# Mutating a nanobody against a DUF7793 protein

The target is a DUF7793 domain-containing protein from Archangiaceae. Its site is a mostly helical surface with adjoining loops.

Target sequence: MEVRSQSIWRDGDGIIRAKMKPGIEIGLEDAREAVRAIAGLCEGIQRPVLVDMTALRAMDRAARVYFAGPETAQVESAAALIVSSPLTRAIGNFFMGLNKPLFPTRLFTSEAEALAWLKTFLR

Starting nanobody: QVQLVESGGGLVQTGDSLRLSCAASGRTSDTIRMGWFRQAPGKERELVAAIYFNIDFTYYADFAKGRFTISRDNAKNMLYLRMSSLKPEDTAVYYCAAKVLRILSGGYVLLYYWGQGTQVTVSS

In silico complex, binder last:
């Protein structure tokens, strides 16, 4: 499934995968759109989500607050954020420190390690 | 605490339509989802449809798609389930449910509230 800011799909294990599109700056409406898309893939339950942020250019404060908040928490049971650069690491650290997600969230540089962690949240 | 009261159940014939209502009262401001579940004798309770508050998304189970419509009236704190083309297989007790996310120091809790249920019986 394609939205303006990212590609979103459910993989064979039931983990939601989100891959940021290159050069995108994410605003509040992008965050709302992404959470709606995730809800459509969750089949009525919360699911762990892997977010590949490696191509992300910027995410404004309203989007960060939304992704950490109750709307997102009702569809995501956990989030693993893949970061690869000083920029994406800084965005991830602000998300973790200032916005304090309502659900388990971790930063990773390895997709394999992120997936292993997310599998502990599968039901 | 949230109180939920269902109404509108009854005995109908195959092919009929029926609208269930759920009145919500109490501390409803932290509600993140409301929905309808059903339970037939000897079976597990199953999700029929749900509205996700503030993300503009509505879920329908496969058996409900195209036949049932969930809606809400925010001003009246009411949740509805309009059921059409009813079949004997739809016979069950239908429950209104609310999921509340309450933010606490250091985290949150999920609270689940249920109505007492309303019986729907669909005869051949």
């Amino acid at each position: 499934m394609e939205v303006r800011s990212q590609s979103i799909w459910r993989d064979g294990d039931g983990i939601i995968r989100a891959k940021m599109k290159p050069g995108i700056e994410i605003g509040l409406e992008d965050a709302r759109e992404a959470v709606r898309a995730i809800a459509g893939l969750c089949e009525g339950i919360q699911r762990p989500v892997l977010v590949d942020m490696t191509a992300l250019r910027a995410m404004d404060r309203a989007a960060r607050v939304y992704f950490a908040g109750p709307e997102t928490a009702q569809v995501e049971s956990a989030a693993a954020l893949i970061v690869s650069s000083p920029l994406t690491r800084a965005i991830g650290n602000f998300f973790m420190g200032l916005n304090k997600p309502l659900f388990p969230t971790r930063l990773f540089t390895s997709e394999a390690e992120a997936l292993a962690w997310l599998k502990t949240f599968l039901r | 605490q949230v109180q939920l009261v269902e109404s509108g159940g009854g005995l109908v014939q195959t092919g009929d339509s029926l609208r269930l209502s759920c009145a919500a009262s109490g501390r409803t401001s932290d509600t993140i989802r409301m929905g309808w579940f059903r339970q037939a004798p000897g079976k597990e309770r199953e999700l029929v449809a749900a509205i996700y508050f503030n993300i503009d998304f509505t879920y329908y189970a496969d058996f409900a798609k195209g036949r049932f419509t969930i809606s809400r009236d925010n001003a009246k704190n009411m949740l509805y389930l309009r059921m059409s083309s009813l079949k004997p297989e739809d016979t069950a007790v239908y429950y209104c449910a609310a999921k509340v996310l309450r933010i606490l120091s250091g985290g949150y809790v999920l609270l689940y509230y249920w109505g007492q249920g309303t019986q729907v019986t669909v005869s051949s």

Numbering is sequential along each chain, not by an antibody scheme. Initially, the binder's CDR2 lies across target helix residues V35, A39, G40, E71, Q74 and V75 and loop residues E43 and G44. CDR1 reaches target G44 and Q74, and CDR3 meets target L102. All structures and binding verdicts here are computed, not measured. Each design mutates the incumbent, the best binder so far.

## R33->Y/N54->D/D56->S

Binder R33 hydrogen-bonds to the backbone of target G44 and Q74, N54 rests against target E71, and D56 grazes target R36. In a word, the prediction for R33->Y/N54->D/D56->S is worse. No reliable pose emerges. Tyrosine may lose arginine's hydrogen bonds, and D54 may repel target E71.

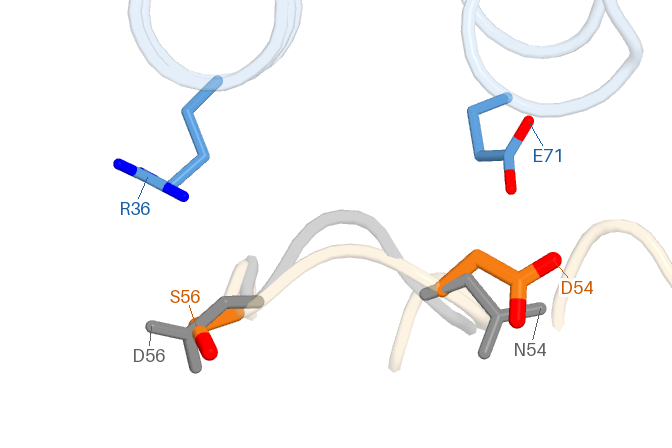
N54->D/D56->S overlaid on the incumbent's pose near target R36 and E71, with old side chains gray, new ones orange and target residues blue. In every panel, a dashed line is a polar contact in that particular model; the description keeps to bonds found in a majority of the models.

## Y52->N/I55->Q/Y108->L

Binder Y52 contacts target Q74 and V75, I55 meets target V35, E71 and Q74, and Y108 covers target L102. Y52->N/I55->Q/Y108->L is predicted to impair binding. The binder's placement becomes uncertain, perhaps because aromatic and nonpolar surface is lost.

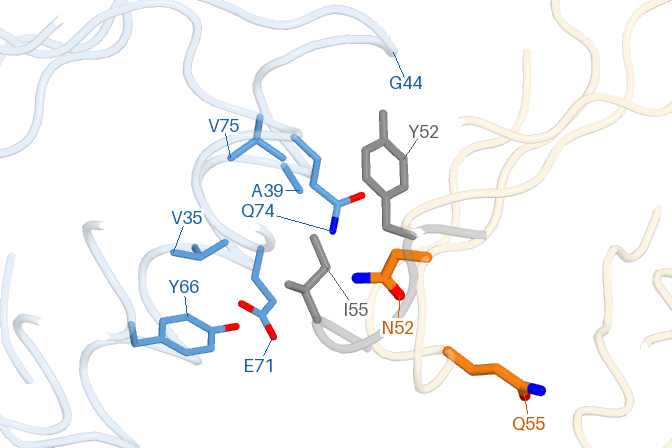
I55->Q/Y52->N overlaid on the incumbent's pose near target V35, E71, Q74 and V75.

## Y52->G/I55->A/Y59->T

Binder Y52 and I55 lie on the target's helices, and Y59 against its E43 and G44. Given Y52->G/I55->A/Y59->T, modelled binding drops. There is no dependable pose, but shrinking all three side chains plausibly leaves gaps.

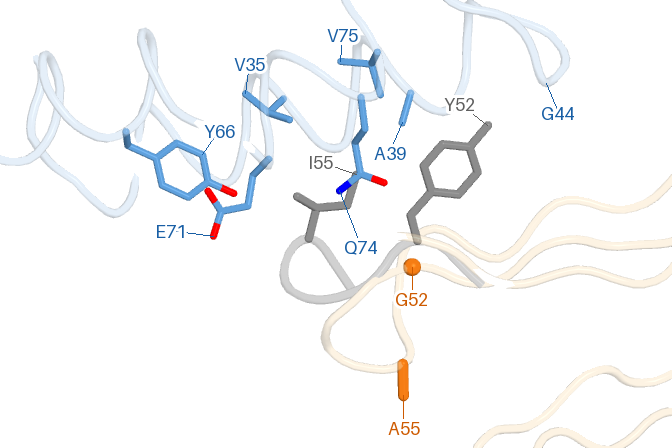
I55->A/Y52->G overlaid on the incumbent's pose near target V35, Q74 and V75.

## F53->Y

Binder F53 hydrogen-bonds to target Q74 through its own backbone. The F53->Y variant is expected to bind on par with the incumbent and is not kept. The bond persists, although binder I55 loses contact with target Q74. A backbone interaction presumably gains little from a side-chain hydroxyl.

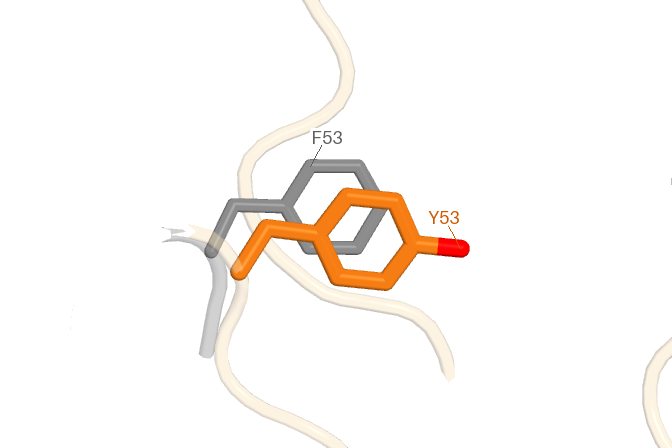
F53->Y, with no target residue close enough to draw.

## I32->Y/I55->V/Y59->G

Binder I32 leans on target Q74, I55 reaches target V35, and Y59 lines target E43 and G44. The computed verdict on I32->Y/I55->V/Y59->G is worse. The pose is unresolved. Tyrosine might crowd position 32, while valine and glycine offer less packing surface.

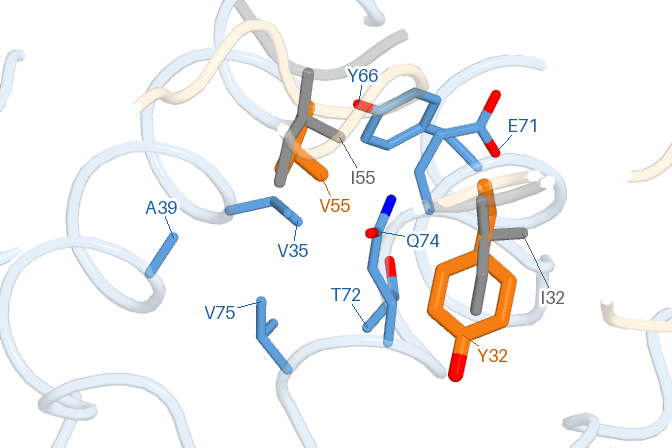
I55->V/I32->Y overlaid on the incumbent's pose near target V35, E71 and Q74.

## I55->D/I103->L/Y108->H

Binder I55 sits against target V35, E71 and Q74, and Y108 against target L102, while I103 has no stable partner. I55->D/I103->L/Y108->H probably weakens binding, according to the prediction. No trustworthy pose results. Aspartate would likely fit poorly between a nonpolar valine and a like-charged glutamate.

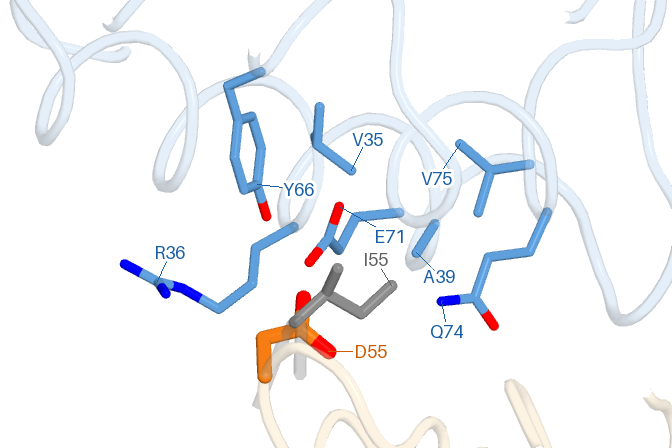
I55->D overlaid on the incumbent's pose near target V35 and E71.

## Y108->L

This design changes only the binder ring that covers target L102. With Y108->L, predicted binding falls, so the starting nanobody remains the incumbent. The pose becomes uncertain, suggesting that hydrophobicity alone cannot replace tyrosine's reach, flat face or hydroxyl.

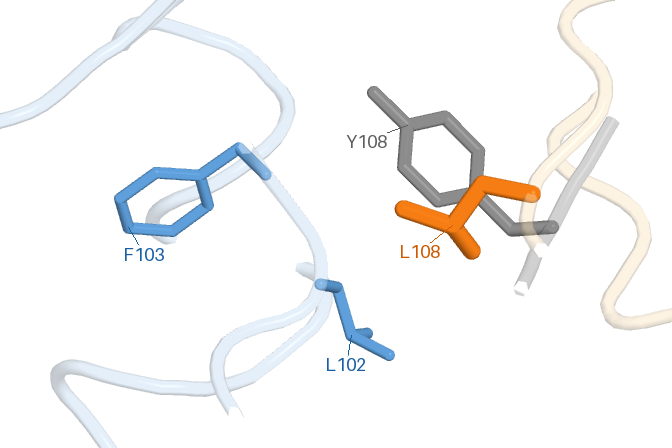
Y108->L beside target L102 and F103.

## I32->L/R33->H

Binder I32 touches target Q74, and R33 bonds to the target backbone at G44 and Q74. The I32->L/R33->H variant is expected to bind more strongly and becomes the incumbent.

L32 now reaches target P70 as well as Q74, H33 hydrogen-bonds to target Q74, and binder L110 gains target A73. Meanwhile, binder Y52 loses target V75, and F53 and I55 lose target Q74. Leucine's different branching may improve the fit, but neither mutation is tested alone.

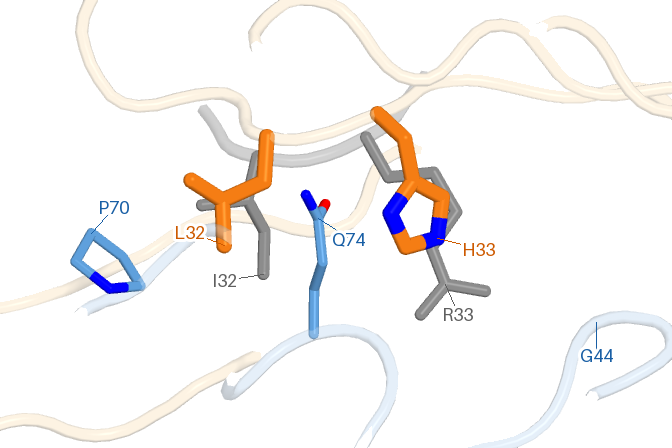
I32->L/R33->H beside target G44, P70 and Q74.

## N54->R/D56->N/K99->E

Binder N54 contacts target E71, while D56 and K99 skim target R36 and Q46, respectively. The prediction for N54->R/D56->N/K99->E comes down to two words: far worse. Without a reliable pose the cause is unclear, though each mutation alters a charge near the target.

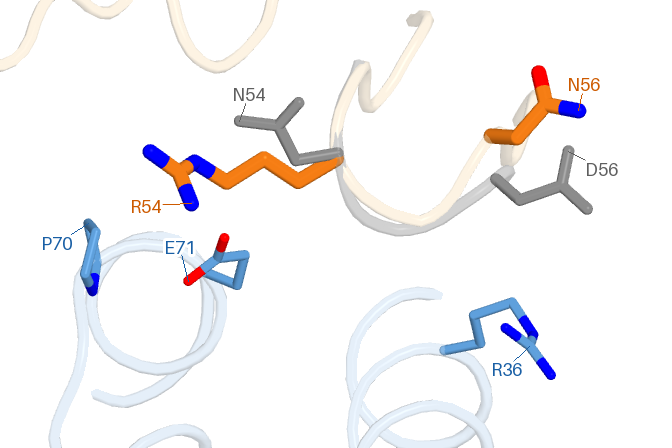
N54->R/D56->N overlaid on the incumbent's pose near target R36, P70 and E71.

## L32->S/I55->Y/Y108->V

Binder L32 rests on target P70 and Q74, I55 on target V35 and E71, and Y108 on target L102. L32->S/I55->Y/Y108->V is predicted to impair binding severely. No clear pose is found. Serine and valine probably remove packing, while tyrosine may be too bulky at 55.

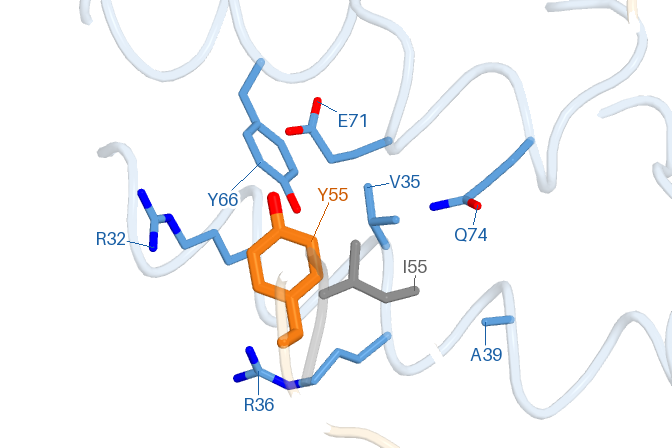
I55->Y overlaid on the incumbent's pose near target V35, Y66 and E71.

## H33->R/I55->L/K99->R

Binder H33 bonds to target Q74, I55 contacts target V35 and E71, and K99 brushes target Q46. Given H33->R/I55->L/K99->R, computed binding rises, and all three mutations carry forward.

R33 regains the backbone of target G44, L55 keeps isoleucine's partners, and R99 hydrogen-bonds to the backbone of target Q74. Binder Y59 gains contact with target G44, while L110 loses target A73. Arginine's long reach and hydrogen-bond donors suit backbone carbonyls, which may contribute to this shared gain.

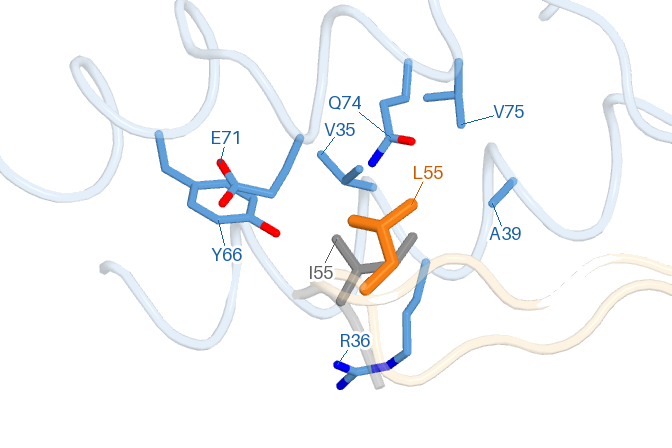
I55->L among target V35, A39, Y66 and E71.

## L32->S/L55->E/F57->T

Binder L32 meets target P70 and Q74, L55 meets target V35 and E71, and F57 covers target A39 and G40. The L32->S/L55->E/F57->T variant is expected to bind far more weakly than the incumbent. It has no dependable pose, plausibly because polar side chains replace nonpolar packing across the site.

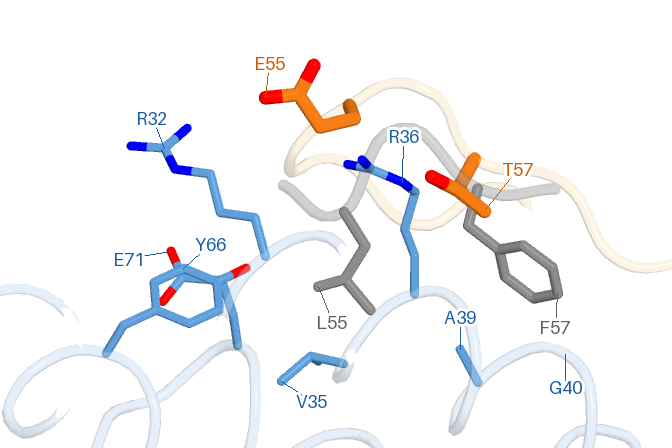
L55->E/F57->T overlaid on the incumbent's pose near target V35, A39, G40 and E71.

## N54->H/Y59->D

Binder N54 touches target E71, and Y59 lies along target E43 and G44. Summed up, N54->H/Y59->D is predicted to be worse. H54 retains its partner, but D59 only grazes target A39, while binder Y52 and F57 gain target A39 and R36, respectively. Losing the ring and adding an acid near target E43 may outweigh those gains.

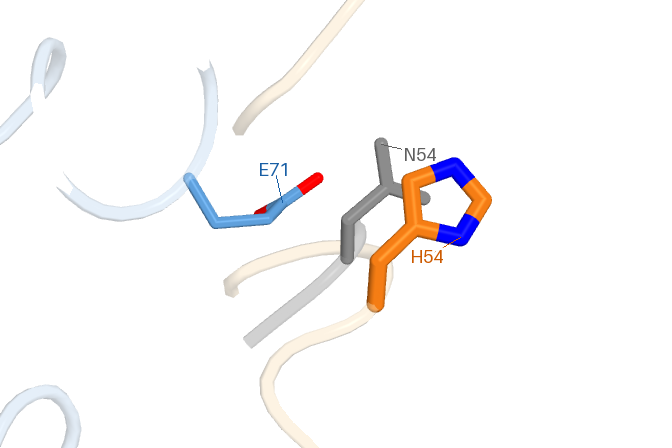
N54->H beside target E71.

## F53->I/I103->R/G107->R

Binder F53, I103 and G107 have no persistent target contacts in the incumbent. F53->I/I103->R/G107->R is predicted to improve binding, and this design takes over. The new residues also lack stable partners, so contacts do not explain the gain.

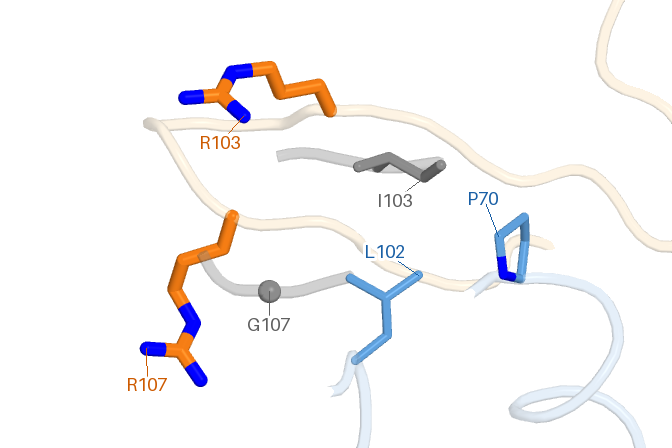
I103->R/G107->R with target P70 and L102.

## Y52->W/F57->Y/R99->H

Binder Y52 rests on target Q74, F57 covers target A39 and G40, and R99 bonds to the backbone of target Q74. With Y52->W/F57->Y/R99->H, modelled binding drops sharply. The pose is uncertain. Larger aromatics may crowd the helices, and histidine may fall short of the backbone.

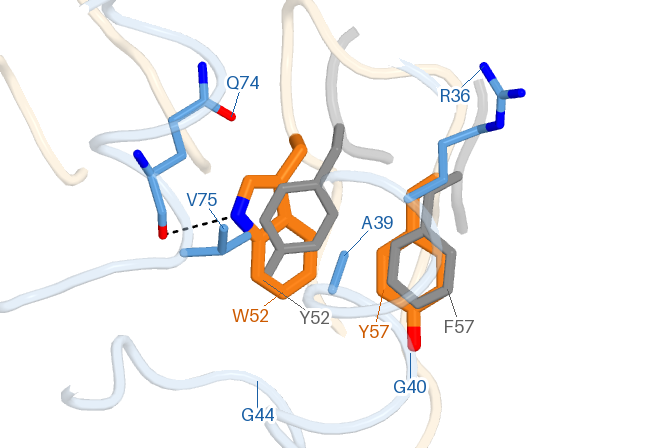
Y52->W/F57->Y near target A39, G40, Q74 and V75.

## L110->W

Binder L110 makes only glancing contact with target Q46 and A73. The L110->W variant is expected to bind more strongly than the incumbent and replaces it. W110 lies against target A73 and Q74, and binder Y52 recovers target V75. Here a single mutation earns the credit, probably because the broad indole fills space that leucine leaves open.

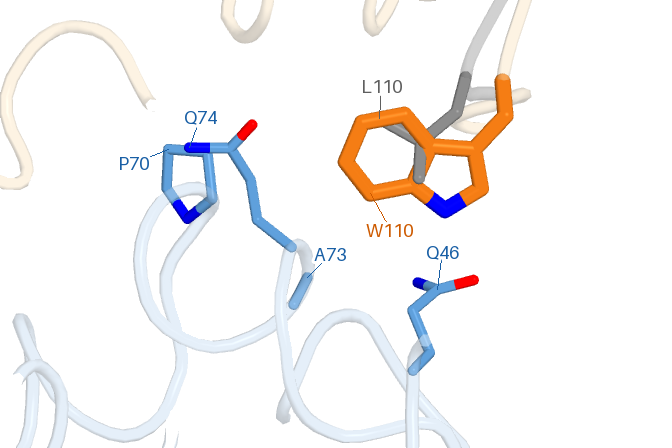
L110->W beside target Q46, P70, A73 and Q74.

## M34->L

Binder M34 has no lasting target contact. The predicted effect of M34->L is, in a word, neutral, so methionine stays. L34 also lacks a partner, which may explain the tie, although binder L55 picks up contact with target E71.

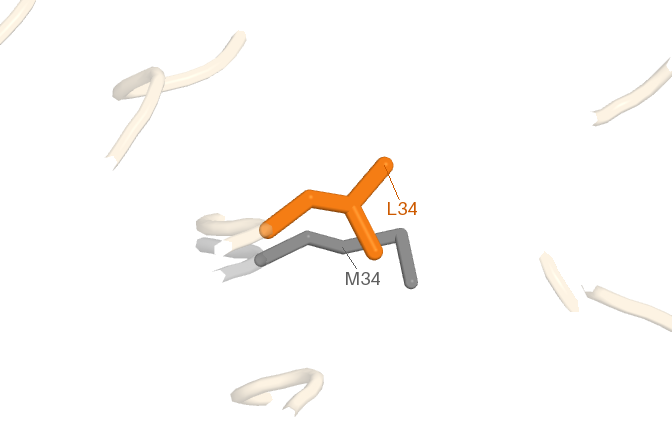
M34->L, with no target residue near enough to show.

## R102->V/L104->R/S105->G

None of these binder CDR3 residues consistently touches the target. R102->V/L104->R/S105->G makes little difference to predicted binding and is not adopted. The replacements likewise find no partners. Binder I53 gains a backbone hydrogen bond to target Q74 and L101 meets target L102, apparently without net benefit.

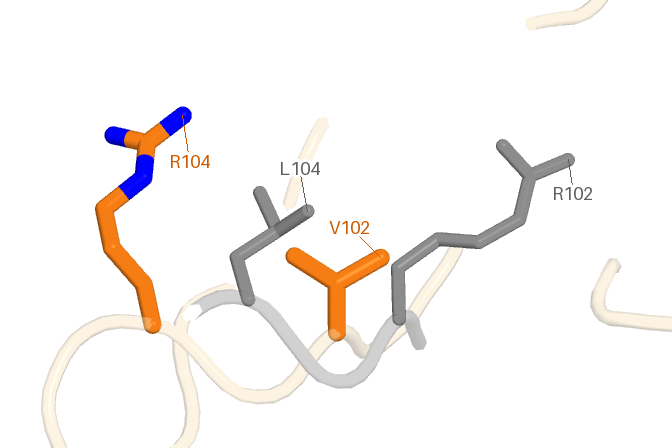
R102->V/L104->R, with no target residue near enough to show.

## The final design and what the target wants

The best design is the incumbent established by L110->W. It carries I32->L/F53->I/I55->L/K99->R/I103->R/G107->R/L110->W, has a confidently modelled interface, and is predicted to bind far better than the start.

Final nanobody: QVQLVESGGGLVQTGDSLRLSCAASGRTSDTLRMGWFRQAPGKERELVAAIYINLDFTYYADFAKGRFTISRDNAKNMLYLRMSSLKPEDTAVYYCAARVLRRLSGRYVWLYYWGQGTQVTVSS

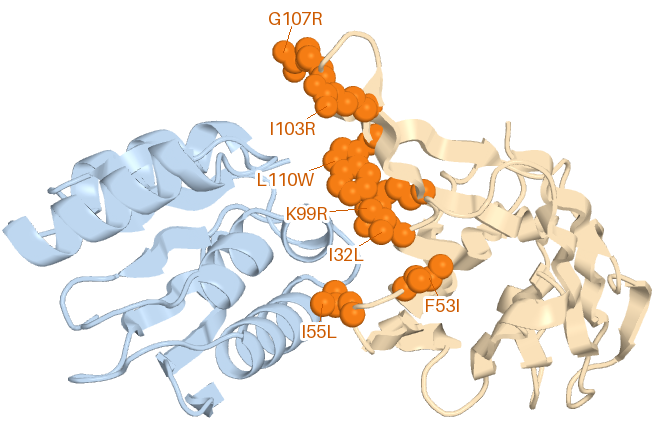
The final complex, with the target pale blue, the binder pale orange and side chains that differ from the start as orange spheres.

The predictions favor surrounding target Q74 with a binder leucine at 32, tyrosine at 52 and tryptophan at 110, while arginines at 33 and 99 hydrogen-bond to the target backbone at G44 and Q74, respectively. They also favor leucine or isoleucine at 55 against target V35, phenylalanine at 57 over target A39 and G40, and tyrosines at 59 and 108 against the target's loops.

They disfavor leucine at 108 and designs that shrink the packing residues or put acids at 54, 55, 59 or 99. Among these preferences, only those at 108 and 110 rest on single mutations, and the others are inferred from combinations.